# Designing a minibinder for NADH-quinone oxidoreductase subunit E

The binder covers a largely helical face of bacterial NADH-quinone oxidoreductase subunit E, where aliphatic and aromatic side chains lie among a few charged ones. All structures and outcomes here are computed, and none has been measured in an assay.

Target sequence: MEVTKQVLSESIKEKIKAEVSKYPSGEAALLPALYIVQDDLGYISPESVDGISELLKIPSSKITGVSTFYSMFNNKPVGKYLLQLCTSISCYLAGSDELFEYISKKLKINAGETTPDGKFTLMKVECLASCGTAPVLQINNDYHENMTIEKVDELLKKLS

Starting binder, 91 residues: GRLYEAVGVRRDSDGDLVRVTARFRADDDDLDELLRGPRPIRRVSVERLPRRYQAMALAFATDDGLRVQMMLRDRGRWRPVEVVPARLIAD

Co-folded model of the target and the binder:
């Protein structure tokens, strides 16, 4: 079982403060702040919401409302590698459903689930697919275009 | 309710101009809620030829009126677009 960070480090608090200084109000910095937190902790924990609330002067309930509205924010712990696959109609026509089913079967997990070893989390995400780059698989912050079953196998083997 | 629009513009990592448009409806109760904190916007579109981007947007109230902060995903990274006013465009 992998240890999950749940509180904001002083380093991350300073990153958020620096980001907030770029904006006229705490509200304008909320999305950037949430992204900084997710990039560090892997998800938006209740303790991190409290920290953002204190730093930005935004009620915690409003922050949670934002973080649960957007699918790109994780509100539960995720595995070491977050696999996000586009499920828009354009990606569907390019074979994303078949690719998803392949990954799901290979890793023995469904959408929203994490492998028992804590390594992979599989997610479906909605996006507007661009012409010529679908299907797209995102692994953490890395964007992989024109995905095939063979490319997925190579990536998963490398990350194993 | 009243329809508001905010338009933000940002150059992407290739130097191409990307236009992000957010639209939302808000009645008087919605506007009162915006005084208590920000609200996410569902209808966000991105115009860039030849390809599209992901975007998200957050509406909030200031002393100078309604504002929208937008985020644009460019080549796997989320980046802010400038904070822009929301304007009433229809009833």
């Amino acid at each position: 079982m992998e240890v999950t960070k749940q509180v904001l480090s002083e380093s991350i608090k300073e990153k958020i403060k620096a980001e907030v200084s770029k904006y006229p109000s705490g509200e304008a910095a909320l999305l950037p702040a949430l992204y900084i937190v997710q990039d560090d902790l892997g998800y938006i924990s209740p303790e991190s919401v409290d920290g953002i609330s204190e730093l930005l002067k935004i009620p915690s309930s409003k922050i949670t409302g934002v973080s649960t509205f957007y699918s790109m924010f994780n509100n539960k712990p995720v595995g070491k590698y977050l696999l996000q696959l586009c499920t828009s109609i354009s990606c569907y026509l390019a074979g994303s459903d078949e690719l998803f089913e392949y990954i799901s079967k290979k890793l023995k997990i469904n959408a929203g689930e994490t492998t028992p070893d804590g390594k992979f989390t599989l997610m479906k995400v909605e996006c507007l697919a661009s012409c010529g780059t679908a299907p797209v698989l995102q692994i953490n912050n890395d964007y992989h275009e024109n995905m095939t079953i063979e490319k997925v196998d190579e990536l998963l083997k490398k990350l194993s | 309710g009243r329809l508001y629009e905010a338009v933000g513009v940002r150059r992407d990592s290739d130097g191409d101009l990307v236009r992000v448009t957010a639209r939302f409806r808000a009645d008087d109760d919605d506007l009162d809620e915006l005084l208590r904190g920000p609200r996410p916007i569902r209808r966000v579109s991105v115009e860039r030829l030849p390809r599209r981007y992901q975007a998200m947007a957050l509406a909030f109230a200031t002393d100078d009126g309604l504002r929208v902060q937008m985020m644009l995903r460019d080549r796997g990274r989320w980046r802010p677009v400038e904070v822009v006013p929301a304007r009433l465009i229809a009833d």

Each trial edits the binder and is compared with the incumbent, the best design so far.

## 1. How does R52P affect binding?

Predicted binding suffers badly. Loop residue R52 only grazes target A129 and S130, yet the variant has no reliable pose. Proline restricts the backbone and might disturb this loop, but such faint contacts do not explain the loss.

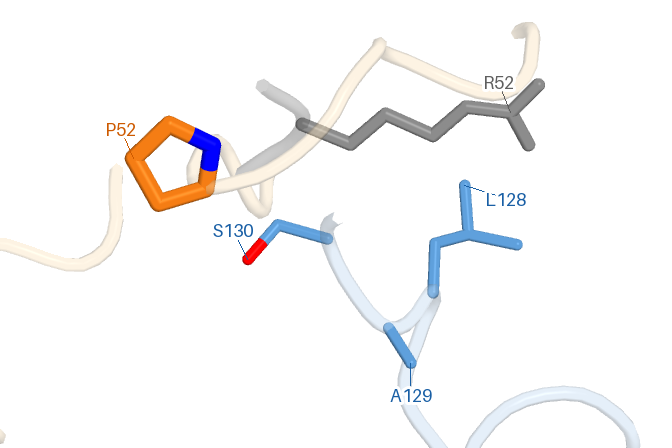
R52P near target L128, A129 and S130, with the old side chain gray, the new one orange and target residues blue. Dashes in these pictures mark polar contacts in a single prediction; the description keeps to bonds found in a majority of the models.

## 2. Does G37M undermine or build on what the incumbent does?

It undermines it, with a steep predicted fall. G37 sits in a loop, just brushing target K62, and with methionine the model cannot place the binder confidently. The loop may need glycine's flexibility or small size.

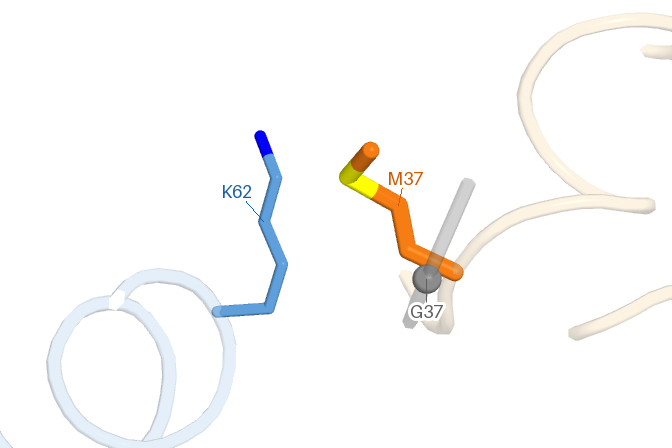
G37M beside target K62.

## 3. Does M56V do anything to binding?

Yes, it strengthens predicted binding, and the variant becomes the incumbent. On strand 4, methionine lies against target L31, Y70, M72 and F73, while valine keeps only Y70 and M72.

Elsewhere, binder M71 reaches target Y35, binder W78 gains a backbone hydrogen bond to Y35, and binder R77 forms a salt bridge with target D39, although binder P80 leaves target Y23. Valine is compact and suits strands, so it may let its neighbours settle more closely.

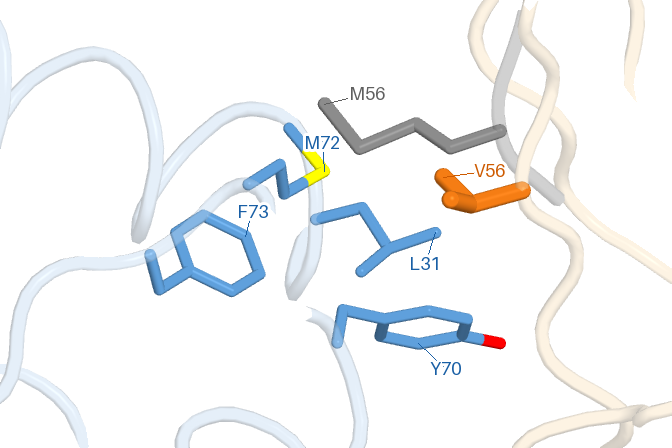
M56V among target L31, Y70, M72 and F73.

## 4. Is R52L+A57L worth making?

Probably not, as binding is predicted to fall sharply. L52 rests on target A129, where arginine only skimmed C127 and S130, and position 57 on strand 4 keeps its backbone hydrogen bond to target Y70. However, the binder loses its R77 salt bridge and W78 backbone bond, which new contacts with target L31 apparently cannot offset. Either edit could be responsible.

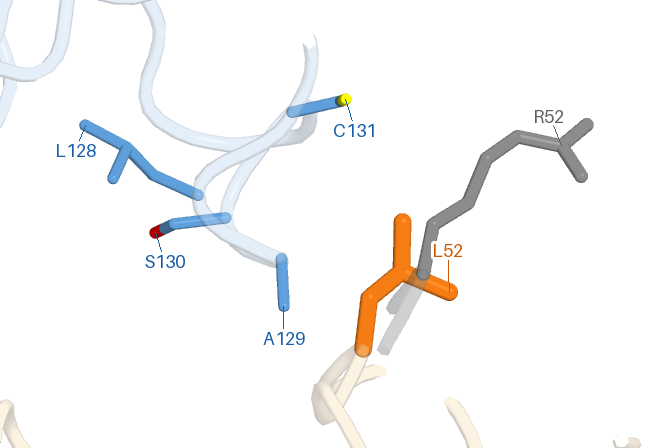
R52L near target L128, A129, S130 and C131.

## 5. Does A57V+M71L damage or benefit the interface?

Binding likely suffers greatly, and no credible pose emerges. In the incumbent, A57 bonds through its backbone to target Y70, while M71 on strand 5 covers target L31, P32 and Y35. Both replacements are branched and might fit poorly here, but their effects cannot be separated.

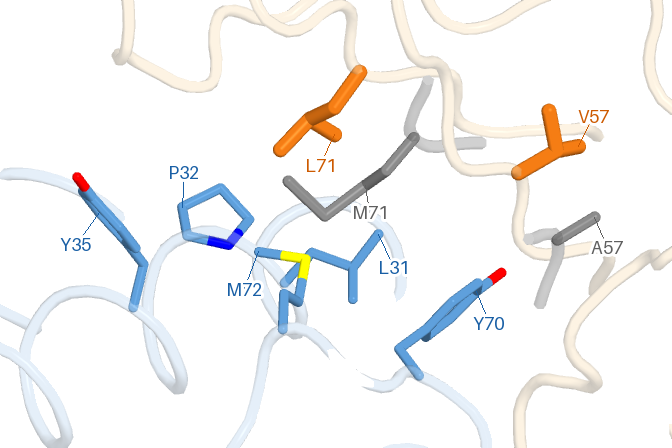
A57V+M71L with target L31, P32, Y35, Y70 and M72.

## 6. Would you keep or drop P40D?

Drop it, since predicted binding is far weaker. Loop residue P40 sits against the rings of target F69 and Y70, and the aspartate variant finds no dependable pose. A short, charged side chain is probably costly to bury against this aromatic patch.

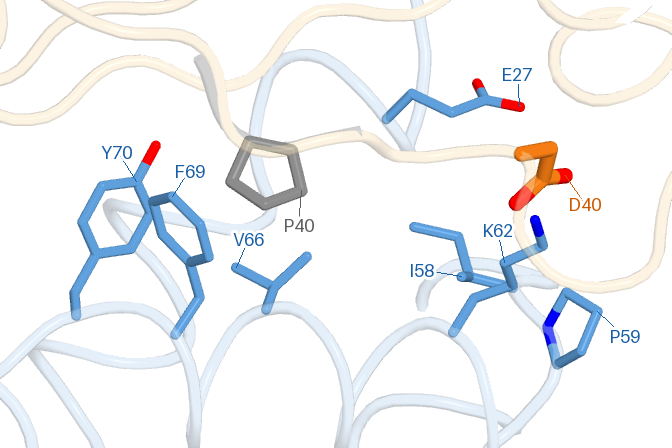
P40D with nearby target residues, including V66, F69 and Y70.

## 7. What is the effect of E33Q?

Predicted binding is essentially unaltered, so the incumbent stays. E33 on helix 1 forms a salt bridge with target K62, whereas neutral glutamine hardly reaches it. That bridge seems to add little in this design, perhaps because water competes for both charges.

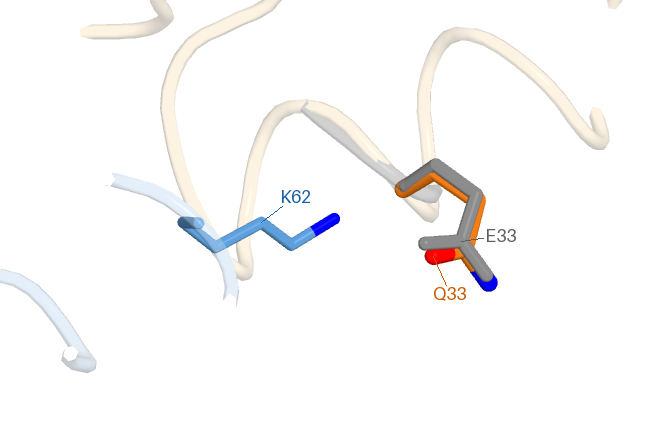
E33Q beside target K62.

## 8. Does E33D+Q69M build on the incumbent or undermine it?

It builds on it, improving predicted binding, and both edits carry forward. D33 keeps the salt bridge to target K62 and adds a backbone hydrogen bond, and binder G37 also bonds to K62. On strand 5, binder Q69 only brushes the target, while M69 nestles against target Y23, A28 and P32.

Binder V83 also gains target A28, though binder M71 loses Y35. Methionine plausibly suits this nonpolar patch better than an amide does, but neither edit is tested alone.

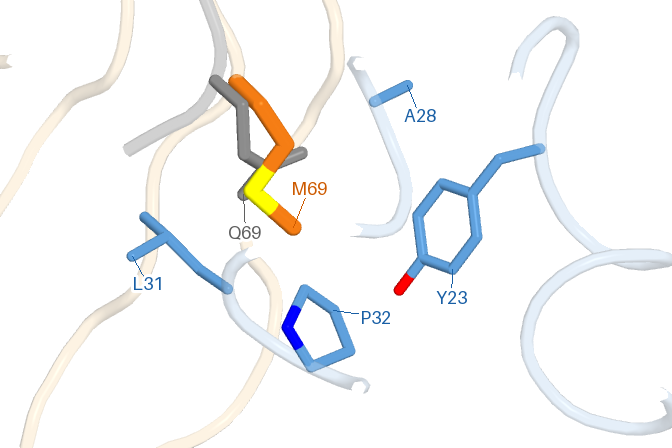
Q69M among target Y23, A28, L31 and P32.

## 9. Does A57E+F60Y make any difference to binding?

Yes, it greatly weakens predicted binding and leaves the pose uncertain. A57E puts a charge where the binder's backbone meets target Y70. F60Y adds a hydroxyl to a strand 4 ring that lies on target E27 and A28. Either polar group might be hard to accommodate.

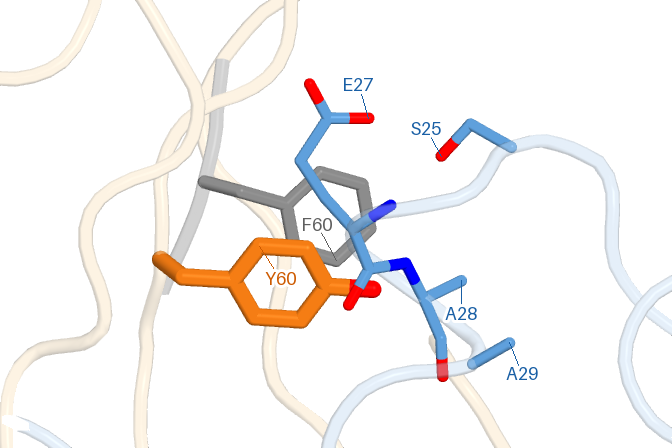
F60Y near target S25, E27, A28 and A29.

## 10. Is W78Y+V83A worthwhile?

Probably not, since a large loss is predicted, with no trustworthy pose. On strand 6, W78 covers target Y35 and M72 and bonds to Y35 through its backbone, while V83 touches target Y23 and A28. Both edits shrink side chains, probably removing useful nonpolar surface.

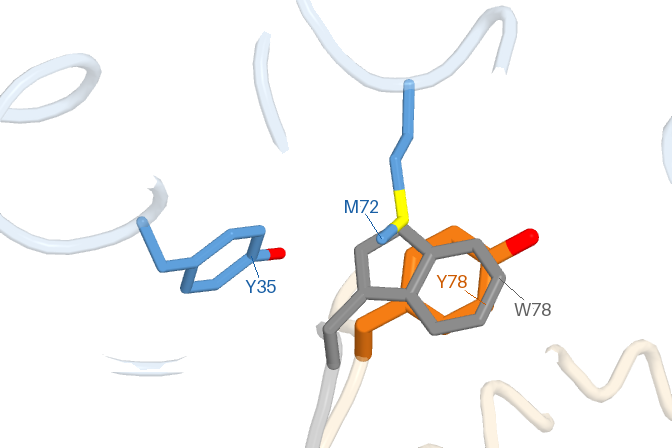
W78Y beside target Y35 and M72.

## 11. Does R42L+L58I help or harm the interface?

Binding likely suffers severely. Loop residue R42 leans on target F69, but leucine finds no lasting contact. On strand 4, isoleucine keeps binder L58's partners, target L30, L31 and V66.

The binder shifts, its R43 takes over F69, and its D33 and G37 lose their bonds to target K62. That rearrangement may explain the fall, though either edit could cause it.

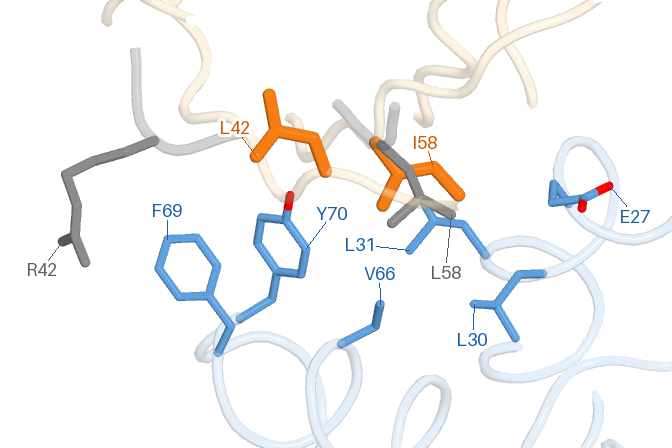
R42L+L58I with target E27, L30, L31, V66, F69 and Y70.

## 12. Would you keep or drop L58N+R79V?

Keep it, as predicted binding improves, making this the incumbent. N58 retains target L31 and V66 but gives up L30, which binder P38 now touches. Binder V56 regains L31, and binder R73 hydrogen-bonds to target Q84. Position 79 on strand 6 has no persistent target contact before or after.

A polar asparagine is surprising on this hydrophobic patch. The gain could reflect neighbours repacking or valine stabilising its strand, and the contacts do not settle which.

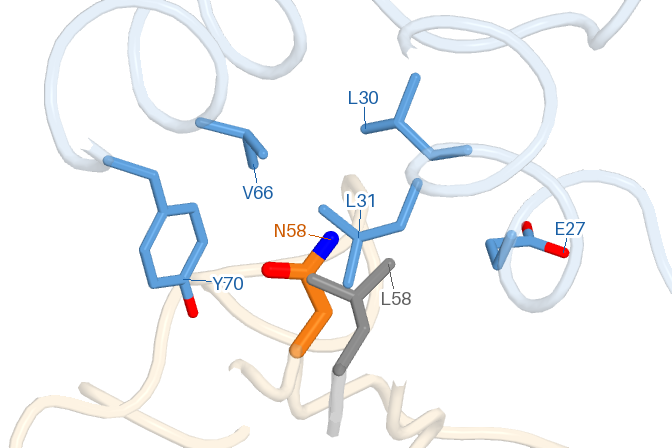
L58N with target E27, L30, L31, V66 and Y70.

## 13. How does R36P+N58E affect binding?

Predicted binding suffers heavily, and the binder has no convincing placement. R36P removes a positive charge close to target K62, but puts proline into helix 1, which it may distort. N58E brings a full charge against target L31 and V66. Either cost could outweigh any relief from repulsion.

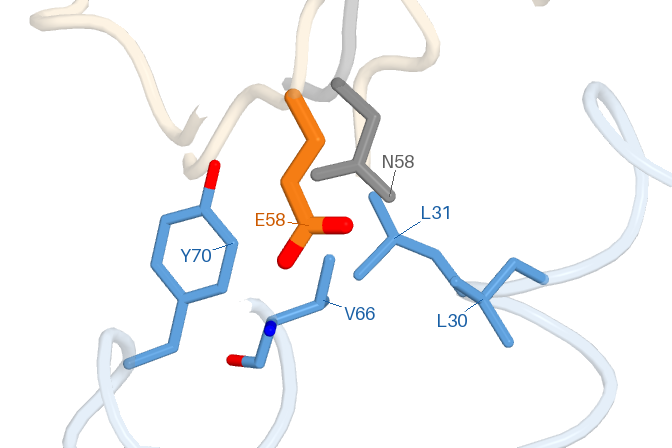
N58E near target L30, L31, V66 and Y70.

## 14. Does V7T+D27S undermine or build on the incumbent?

Neither, as it keeps pace in predicted binding and is not adopted. Binder position 7 on strand 1 and position 27 in a loop make no sustained contact with the target in either design, which probably explains the tolerance.

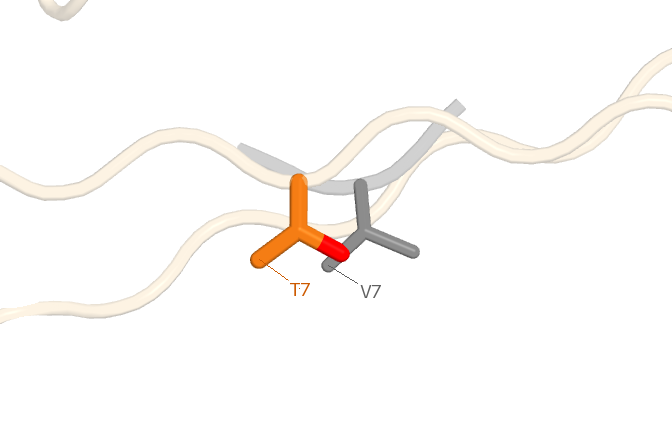
V7T, with no target residue close enough to be drawn.

## 15. Does R39K+P40K do anything to binding?

Not really. The prediction is about level, and the incumbent stays. Binder position 39 still only skims target K62. K40 loses proline's contact with target V66 but keeps F69 and Y70, while binder M71 regains Y35.

Position 40 therefore need not be proline, or even uncharged. Unlike the aspartate of trial 6, lysine may lay a long hydrocarbon stem on the rings while keeping its charge exposed.

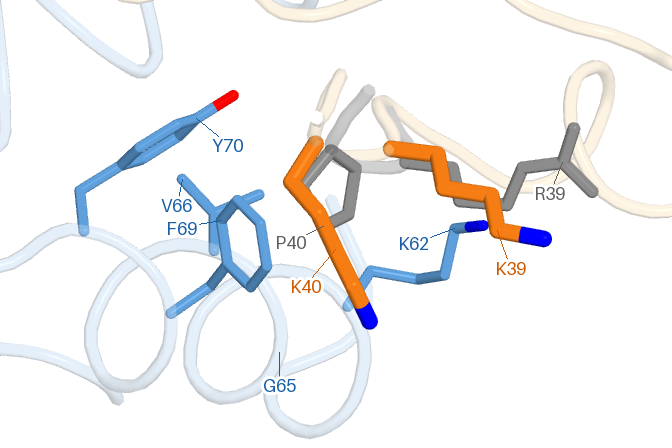
R39K+P40K with target K62, G65, V66, F69 and Y70.

## 16. Is G76R+W78Y worth trying?

Probably not, because binding is predicted to drop steeply. Loop residue G76 has only glancing contacts, whereas arginine touches target D142 and hydrogen-bonds to the backbone of Y143. Y78, however, scarcely reaches target Y35 and loses tryptophan's hold on M72.

Binder I41 also loses its backbone bond to target Y70, and binder V56 leaves L31 and M72. Together with trial 10, this suggests that tryptophan matters, although W78Y is never isolated.

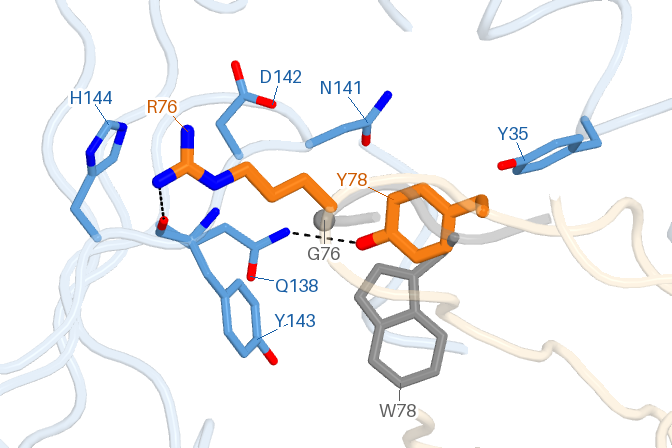
G76R+W78Y near target Y35, Q138, N141, D142, Y143 and H144.

## 17. Does R52P harm or help the present interface?

Neither, as binding likely holds, and the incumbent stays. Arginine rests on target C127, while proline settles against A129 and S130. The same edit brings a large predicted loss in trial 1, so its effect depends on the surrounding design. The intervening edits may anchor the binder well enough to tolerate it.

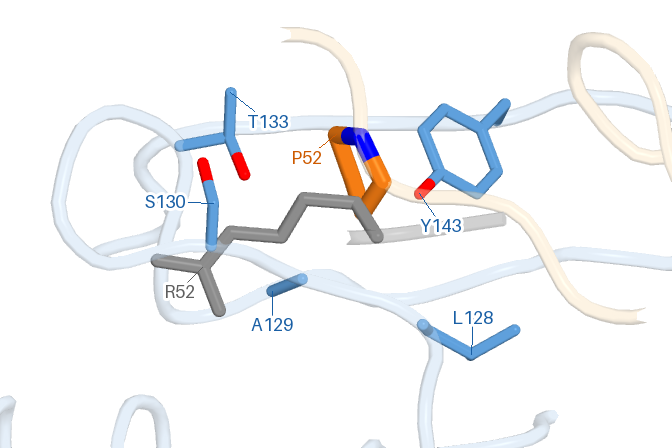
R52P near target L128, A129, S130, T133 and Y143.

## What does this target want from a binder?

The best design comes from trial 12 and carries E33D+M56V+L58N+Q69M+R79V. Its predicted binding is far better than that of the starting binder, and its interface is modelled with confidence.

Final binder: GRLYEAVGVRRDSDGDLVRVTARFRADDDDLDDLLRGPRPIRRVSVERLPRRYQAVANAFATDDGLRVMMMLRDRGRWVPVEVVPARLIAD

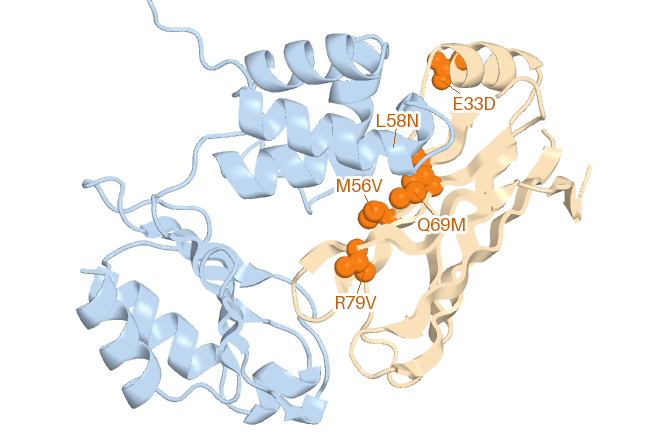
The final complex, with the target pale blue, the binder pale orange and side chains that differ from the start as orange spheres.

The predictions favor a well-fitted, mostly nonpolar centre. On the binder, that means compact V56 against target L31, Y70 and M72, methionines at 69 and 71 around target P32, F60 over target A28, and large W78 against target Y35 and M72. Binder position 58 accepts a small, neutral amide, and position 40 takes proline or lysine against target F69 and Y70.

Polar contacts complete the modelled interface. Binder I41 and A57 make backbone bonds to target Y70, and binder D33 and G37 hold target K62. Binder R73, R75 and R77 pair with target Q84, E145 and D39 respectively.

The predictions argue against methionine at binder position 37 and aspartate at 40. Larger residues at 57, tyrosine at 78, glutamate at 58, proline at 36 and leucine at 42 also call for caution, though each appears only in paired edits. Throughout, how the whole binder settles seems to matter more than the reach of any single side chain.